The part of BgtE-5845 that this binder covers is a mixed surface. One target helix offers Phe34, His38 and Val41. Beside it, strands present Trp25, His100, Cys101, Glu102, Thr114 and Leu115, and loops add Ser23, Asp97, Lys98, Arg99, Leu117 and Asp119. Greasy patches therefore sit right beside charged ones. The target is a protein from *Blumeria graminis*, the powdery mildew fungus of cereals, and the chain shown may be only one domain of it.

Target, BgtE-5845: MRPFQLLSAIAVFNSLKIVAGESYWDCKGIPILFRTVHAAVELAFTSQPGSISGYPSICRTTPLRTGPDERRQFPLTDTGARWQGGGITYYVEATRDKRHCEVFGTAGGVYKCTLVLRD

The binder is a 70-residue minibinder with three helices.

Starting binder: PTAEEIIQRMLARIVRMAAAGDPGQAEELEFRITELGYIAFEYARHVDPEFGERQLRELRRVAGEYRARQ

The predicted pose of the binder on its target:
């Protein structure tokens, strides 16, 4: 067996062992990772409303929800970077404890993204 | 694999990571605990309350014991 074939097999095996599954929201074929959404919800509830280019925003409902039922929105990127302003292609709406946590896309009108589980 | 099988595998991984106690994986373990907590909670609300609550109970037990050892 040639040495380069052994090294190639080791590299492929190591790559497969390193790949860790992570759940994500599927937004018309664009994955928004759980890690990205989780970080945005934390920002939504640790930042002053409006302090990051108008966000987080507090959802207006009738009746107005406060306390643990309060929902806030924060925009998401598809790269995992923190949204810092500009256009809003994705966003999360959540409560602090994430008992409500939904991800939306905006292209072509607002639509709900679908959670996909990965191990 | 079914959603329940995936949830069970996620929990099993957390149990193994907690037992190993590797300090280099502590942040990843806390992330995985958070991820499964959300998923199992949503599963209990929308699909199967008994299964989801059973996963949450075990997750909370494992996470609590792990954090107590830190």
């Amino acid at each position: 067996m040639r040495p380069f074939q052994l090294l190639s097999a080791i590299a492929v095996f190591n790559s497969l062992k390193i790949v860790a599954g992570e759940s994500y929201w599927d937004c018309k074929g664009i994955p928004i990772l759980f890690r990205t959404v989780h970080a945005a919800v934390e920002l939504a509830f640790t930042s002053q409303p409006g302090s990051i280019s108008g966000y987080p925003s507090i959802c207006r409902t009738t009746p107005l929800r406060t306390g643990p039922d309060e929902r806030r929105q924060f925009p998401l990127t598809d790269t995992g970077a923190r949204w810092q302003g500009g256009g809003i292609t994705y966003y999360v709406e959540a409560t602090r404890d994430k008992r409500h946590c939904e991800v939306f896309g905006t292209a072509g009108g607002v639509y709900k993204c679908t959670l996909v589980l990965r191990d | 694999p079914t959603a329940e099988e995936i949830i069970q595998r996620m929990l099993a991984r957390i149990v193994r990571m907690a037992a190993a106690g590797d300090p280099g994986q502590a942040e990843e373990l806390e992330f995985r605990i958070t991820e499964l907590g959300y998923i199992a909670f949503e599963y209990a609300r929308h699909v199967d309350p008994e299964f989801g609550e059973r996963q949450l109970r075990e997750l909370r037990r494992v996470a609590g014991e792990y954090r107590a050892r830190q």

Nobody has measured binding here: the structures and the outcomes alike are computed predictions. Each round makes one or two swaps in the parent sequence, meaning the best design so far. The starting binder has no placement on the target that the model trusts, so the early rounds have few contacts to reason from.

## Round 1: position 31

If we make Phe31Val, on helix 2 of the binder, do we lose predicted affinity?

Prediction: Yes, affinity falls. The model finds no reliable placement with either side chain, so the contacts cannot say why. The parent sequence keeps Phe31.

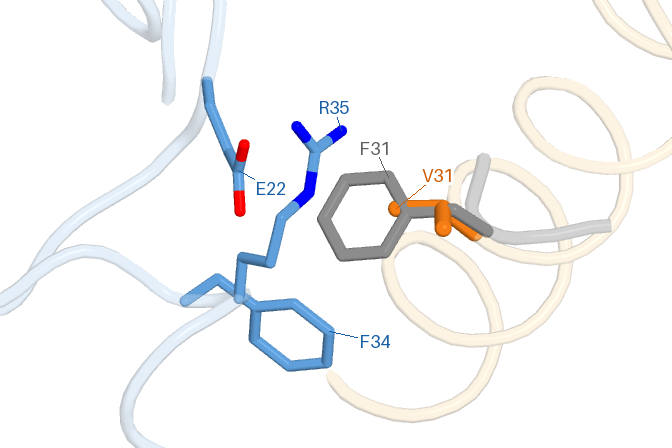
Phe31Val in close-up, with the old side chain in gray, the new one in orange and the target's Glu22, Phe34 and Arg35 in blue. In every panel, a dashed line is a polar contact in that particular model; a bond that most other predictions lack is treated as absent in the text.

## Round 2: positions 34 and 38

I wonder if you could help me understand the effect of Thr34Lys plus Tyr38Glu, both on helix 2, on how well the binder recognises the target.

Prediction: Recognition suffers. Both swaps put a charge where there was an uncharged side chain, but without a trusted pose before or after, we can't tie the loss to either one. The parent sequence is unchanged.

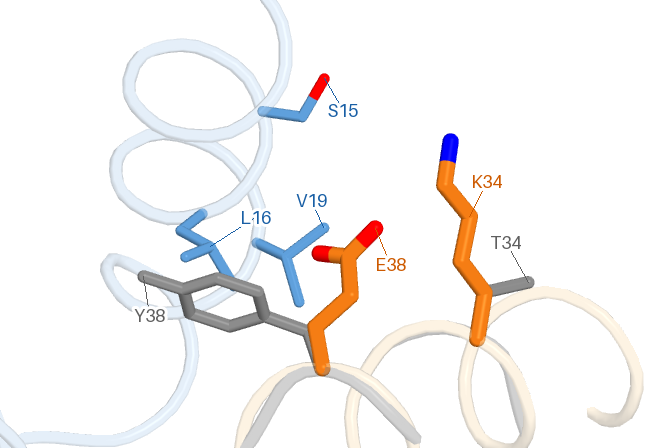
Thr34Lys and Tyr38Glu, with the old binder laid onto the new pose, near the target's Ser15, Leu16 and Val19.

## Round 3: positions 9 and 38

True or false: Arg9Asn on helix 1, together with Tyr38Gln on helix 2, strengthens predicted binding to the target.

Prediction: False; binding gets weaker. One swap removes a positive charge and the other an aromatic ring. Again the model settles on no dependable pose, so the cause stays open, and the parent sequence stands.

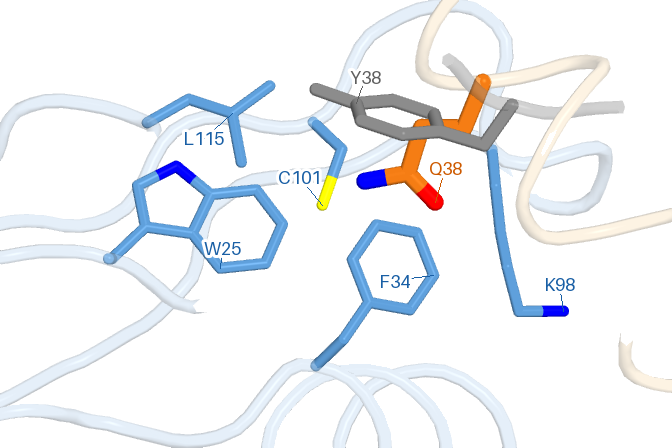
Tyr38Gln beside the target's Trp25, Phe34, Cys101, Lys98 and Leu115.

## Round 4: positions 3 and 31

If we make Ala3Pro on helix 1 and Phe31Met on helix 2, do we lose predicted affinity?

Prediction: No, we gain it, and by a large margin. A usable pose now appears. In it, the binder's Pro3 lightly grazes the target's Arg2 and Leu117, while Met31 makes slight contact with the target's Phe34 and Arg35. Those touches look too small to explain so large a gain, and the pair can't be split. Both swaps carry forward into the new parent sequence.

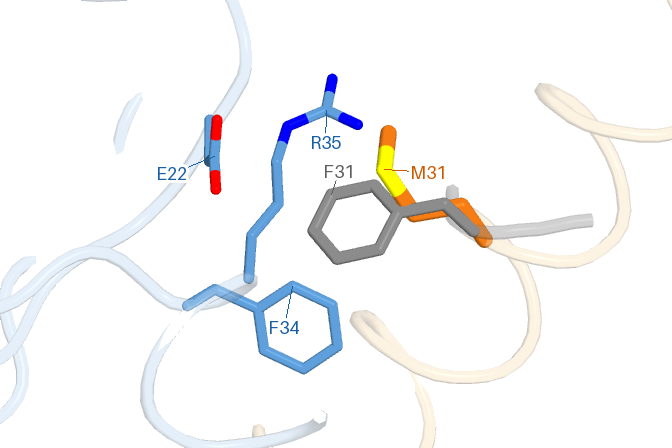
Phe31Met beside the target's Glu22, Phe34 and Arg35.

## Round 5: positions 35 and 53

I wonder if you could help me understand the effect of Glu35Met on helix 2 and Glu53Asp on helix 3 on how well the binder recognises the target.

Prediction: Recognition suffers. In the parent sequence, the binder's Glu35 hydrogen-bonds to the target's Ser23, at both its side chain and its backbone, and rests against Phe34. Met35 keeps the Phe34 contact and adds Glu22, but cannot replace those hydrogen bonds. Asp53 loses a light contact with the target's Arg99. The whole pose also shifts, with Tyr38 trading its His38 hydrogen bond for one to the backbone of Cys101. Losing polar contacts may be the cost, though the two swaps aren't separated. The parent sequence stays put.

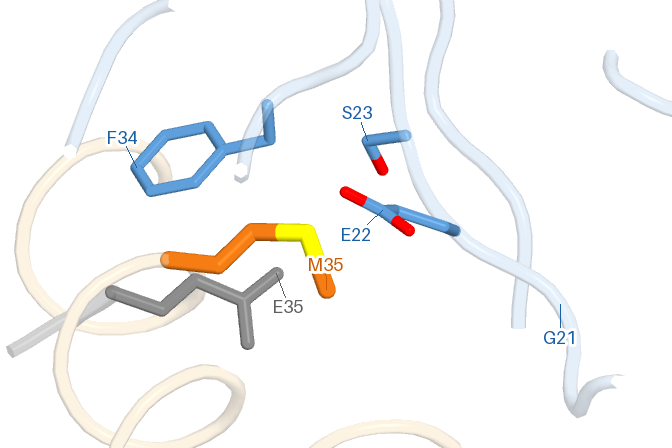
Glu35Met beside the target's Gly21, Glu22, Ser23 and Phe34.

## Round 6: position 1

True or false: Pro1Gln, in the loop at the start of the binder, strengthens predicted binding to the target.

Prediction: False; binding gets weaker. Neither side chain holds a lasting contact with the target, so the interface offers no explanation. Pro1 remains in the parent sequence.

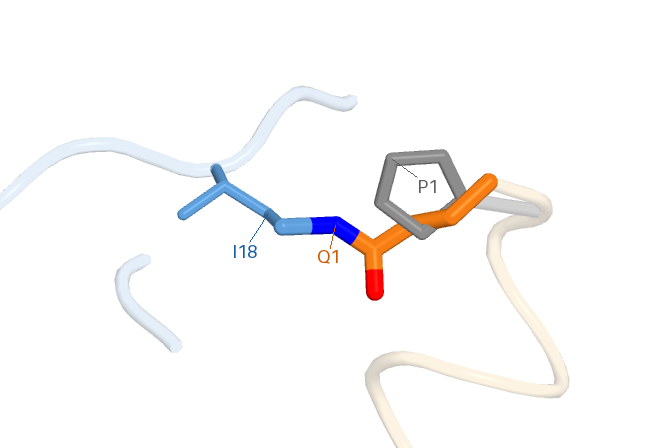
Pro1Gln, with the old binder laid onto the new pose, near the target's Ile18.

## Round 7: position 6

If we make Ile6Tyr, on helix 1, do we lose predicted affinity?

Prediction: Yes, affinity falls, and steeply. The binder's Ile6 nestles against the target's Leu117, one greasy side chain on another. With Tyr6 the model no longer commits to a pose. Tyrosine is larger and more polar, so it may simply suit this spot badly. Ile6 stays.

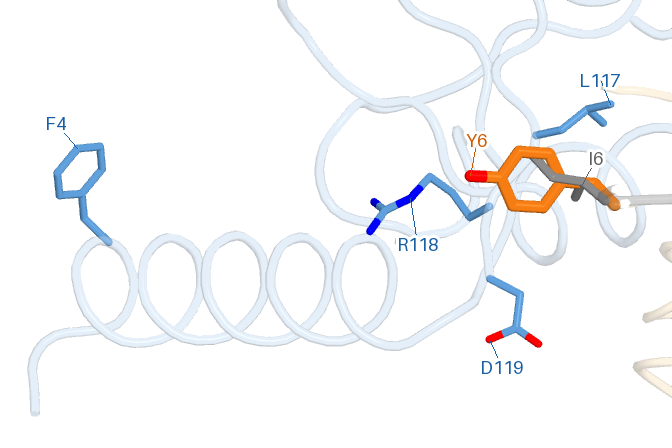
Ile6Tyr beside the target's Phe4, Leu117, Arg118 and Asp119.

## Round 8: positions 35 and 42

I wonder if you could help me understand the effect of Glu35Asp with Glu42Gln, both on helix 2, on how well the binder recognises the target.

Prediction: Recognition suffers badly. Before the swaps, the binder's Glu35 bonds to the target's Ser23 and touches Phe34, while Glu42 lies against Leu115. Afterwards there is no pose to trust. Asp35 keeps the negative charge but is shorter, so it may not reach as well; the pairing leaves that unproven. The parent sequence keeps both glutamates.

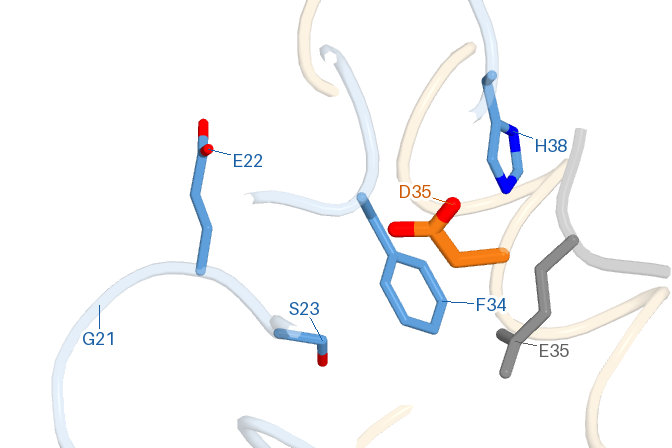
Glu35Asp beside the target's Gly21, Glu22, Ser23, Phe34 and His38.

## Round 9: position 42

True or false: Glu42Tyr, on helix 2, strengthens predicted binding to the target.

Prediction: True, binding improves, and by a wide margin. Both side chains contact the target's Leu115, but a tyrosine ring probably suits a greasy leucine better than a charged glutamate does. Neighbours on the binder join in: Ile39 now meets Leu115 too, Arg45 forms a salt bridge with the target's Glu102, and His46 hydrogen-bonds to that same glutamate. This swap was made alone, so it earns the credit. Tyr42 enters the parent sequence.

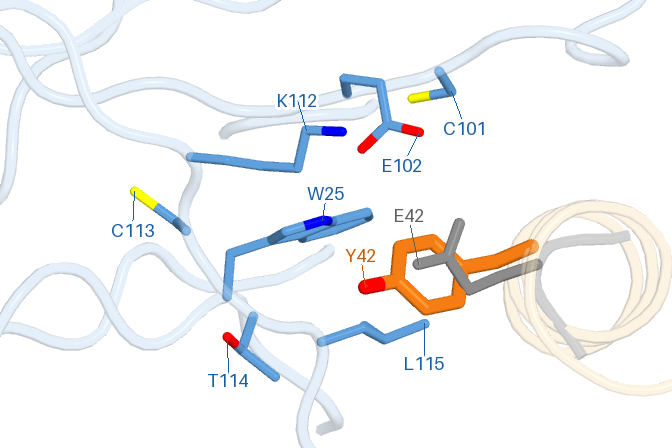
Glu42Tyr beside the target's Trp25, Cys101, Glu102, Lys112, Cys113, Thr114 and Leu115.

## Round 10: positions 34 and 37

If we make Thr34Asp and Gly37Trp, both on helix 2, do we lose predicted affinity?

Prediction: Yes, affinity falls sharply. The binder's Trp37 does gain something: a hydrogen bond to the backbone of the target's Asp97 and a contact with Lys98, where Gly37 had no steady partner. But Asp34 gives up the target's Phe34, keeps only His38, and sits near the target's Glu42, another negative charge. That repulsion may contribute. Tyr38, Phe41 and His46 each lose a contact as well. The parent sequence is unchanged.

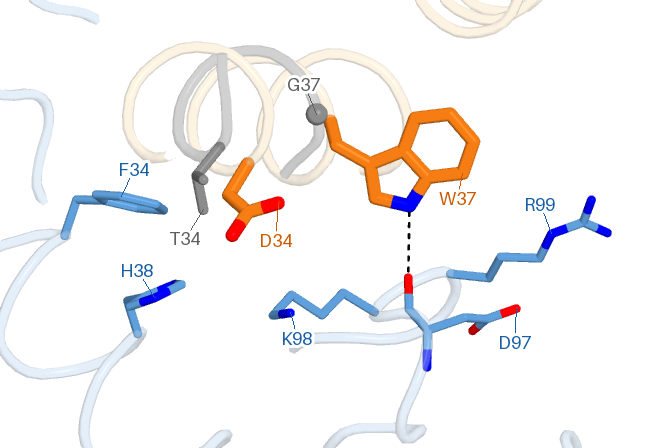
Thr34Asp and Gly37Trp beside the target's Phe34, His38, Asp97, Lys98 and Arg99.

## Round 11: position 34

I wonder if you could help me understand the effect of Thr34Asp on its own on how well the binder recognises the target.

Prediction: Recognition suffers badly. The binder's Thr34 sits against the target's Phe34 and His38, and with Asp34 the model has no confidence in any pose. A charge facing an aromatic ring is a plausible culprit. This swap is enough by itself to cause a large predicted loss, so Thr34 stays.

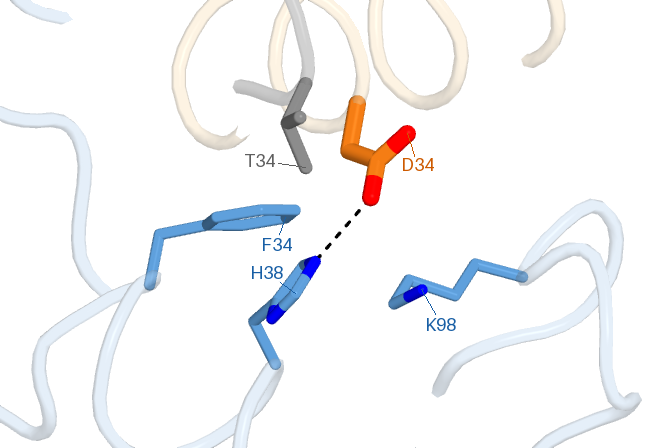
Thr34Asp beside the target's Phe34, His38 and Lys98.

## Round 12: positions 35 and 41

True or false: Glu35Asp together with Phe41Trp, both on helix 2, strengthens predicted binding to the target.

Prediction: False; binding gets much weaker. The binder's Glu35 holds Ser23 and Phe34 of the target, and Phe41 lies along Lys98 and Arg99. After the swaps no pose is reliable. The shorter Asp35 may again fall short, but the bulkier Trp41 could equally be to blame. The parent sequence keeps Glu35 and Phe41.

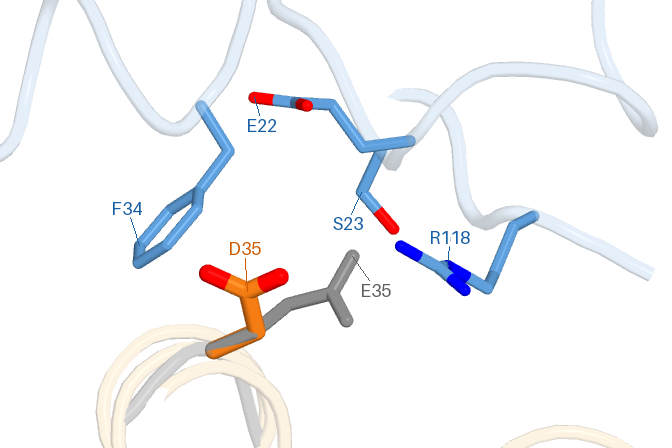
Glu35Asp, with the variant laid onto the earlier design's pose, near the target's Glu22, Ser23, Phe34 and Arg118.

## Round 13: positions 31 and 38

If we make Met31Arg and Tyr38Ile, both on helix 2, do we lose predicted affinity?

Prediction: Yes, affinity falls by a large margin. The binder's Tyr38 is a hub, touching the target's Phe34, His38, Lys98 and Cys101 and hydrogen-bonding to His38. Isoleucine has neither a ring nor a hydroxyl, so it can't make that bond. Met31, meanwhile, touches Phe34 and Arg35, and an arginine there would place like charges close together. Either change could hurt, and the pose is lost. Met31 and Tyr38 stay.

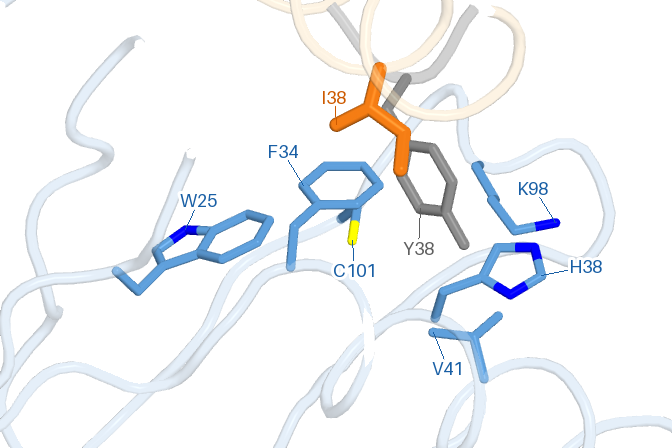
Tyr38Ile beside the target's Trp25, Phe34, His38, Val41, Lys98 and Cys101.

## Round 14: position 3

I wonder if you could help me understand the effect of Pro3Gln, on helix 1, on how well the binder recognises the target.

Prediction: Recognition looks essentially the same. Gln3 makes a fuller contact with the target's Leu117 than Pro3 did. Elsewhere, the binder's Ile39 loses Leu115 and Arg45 loses a hydrogen bond to the backbone of Arg99. Gains and losses may roughly cancel. With no clear advantage, the swap isn't adopted.

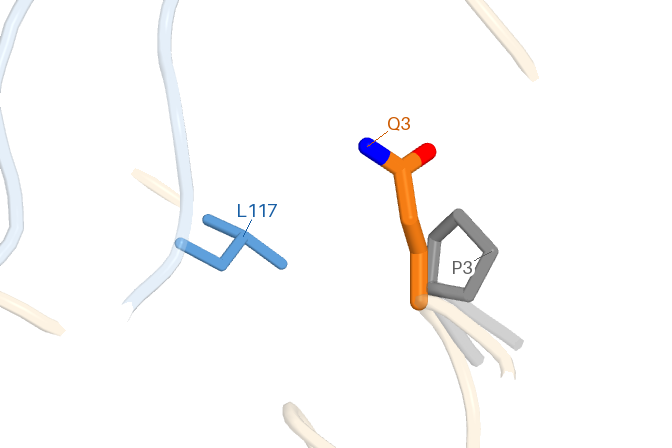
Pro3Gln beside the target's Leu117.

## Round 15: positions 3 and 35

True or false: Pro3Val on helix 1, with Glu35Ala on helix 2, strengthens predicted binding to the target.

Prediction: False; binding gets far weaker, and the pose is no longer dependable. Pro3 had only a faint contact with the target's Leu117, whereas Glu35 held Ser23 and Phe34. Alanine has no carboxylate to bond with Ser23, which may matter most, though the two swaps came together. The parent sequence stands.

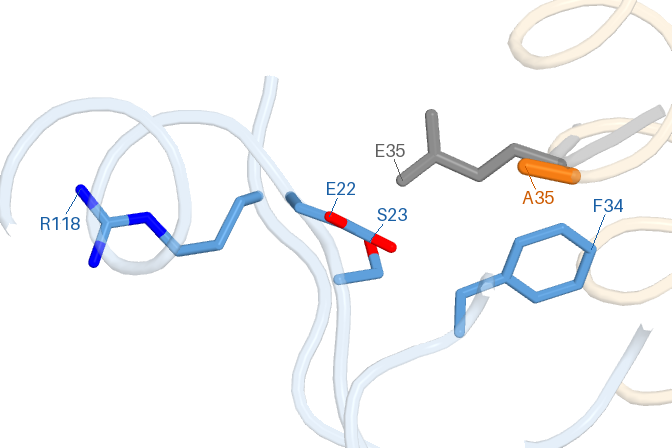
Glu35Ala beside the target's Glu22, Ser23, Phe34 and Arg118.

## Round 16: positions 37 and 41

If we make Gly37Trp and Phe41Asn, both on helix 2, do we lose predicted affinity?

Prediction: No, we gain it, clearly. The binder's Trp37 hydrogen-bonds to the backbone of the target's Asp97 and covers Lys98, the same contacts it made in round 10. Asn41 keeps Arg99 but gives up Lys98. Trp37 may be taking over that lysine, yet the pair was never split, so the credit is shared. Both swaps join the parent sequence.

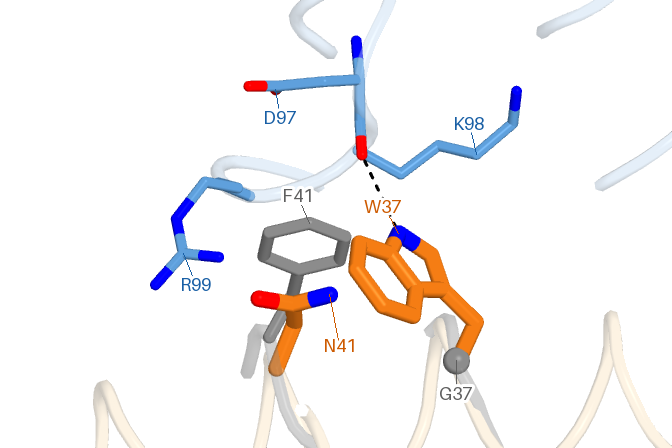
Gly37Trp and Phe41Asn beside the target's Asp97, Lys98 and Arg99.

## Round 17: positions 35 and 37

I wonder if you could help me understand the effect of Glu35Ala and Trp37Leu, both on helix 2, on how well the binder recognises the target.

Prediction: Recognition suffers badly. Ala35 still touches the target's Phe34 but loses the Ser23 hydrogen bond. Leu37 only brushes Asp97 and Lys98, and has no polar group in its side chain to bond with the Asp97 backbone. Asn41 picks up Lys98, while Arg45 loses its bond to the backbone of Cys101. Two lost polar anchors fit the drop, without showing which matters more. The parent sequence is unchanged.

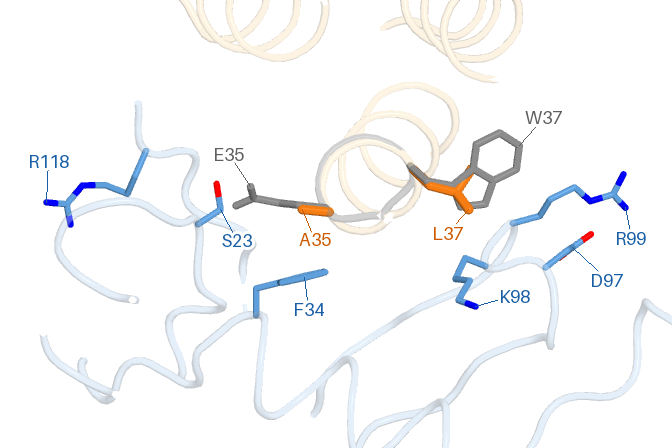
Glu35Ala and Trp37Leu beside the target's Ser23, Phe34, Asp97, Lys98, Arg99 and Arg118.

## What this target wants from a binder

The best design overall is the parent sequence from round 16, predicted to be far better than the start. It carries Ala3Pro, Phe31Met, Gly37Trp, Phe41Asn and Glu42Tyr.

Final binder: PTPEEIIQRMLARIVRMAAAGDPGQAEELEMRITELWYIANYYARHVDPEFGERQLRELRRVAGEYRARQ

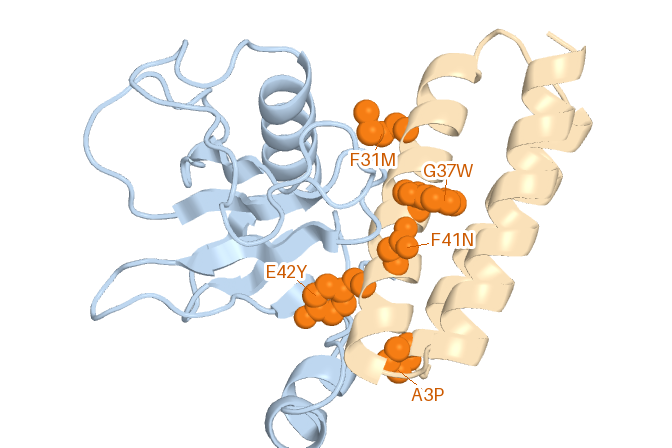
The whole final complex, with the target in pale blue, the binder in pale orange and the side chains that differ from the start as orange spheres.

The predictions favor a binder that lays helix 2 across the target's Phe34 and His38 and on toward Leu115. Position 34 favors a small, uncharged residue such as threonine; aspartate there is costly even alone. Position 38 favors tyrosine, which combines a ring with a hydrogen bond to His38, although every replacement came with a second swap. Position 42 has the clearest lesson: an aromatic tyrosine against Leu115 beats glutamate.

Position 35 favors glutamate, which reaches Ser23. Methionine, aspartate and alanine all went with losses, but always alongside another swap. Tryptophan at 37 looks useful over Asp97 and Lys98, with the same caution.

Around this core, the predictions favor greasy residues on helix 1 facing Leu117, where Ile6 should not become tyrosine. They also favor charges that match their partners: Arg9 with Asp119, Arg45 with Glu102, and Glu53 with Arg99. Position 3 seems tolerant of proline or glutamine. What to avoid is a negative charge near Phe34 and the target's Glu42, or a positive one crowding Arg99. The binder's own Arg60 sits close to that arginine, a possible weak point that no round tested.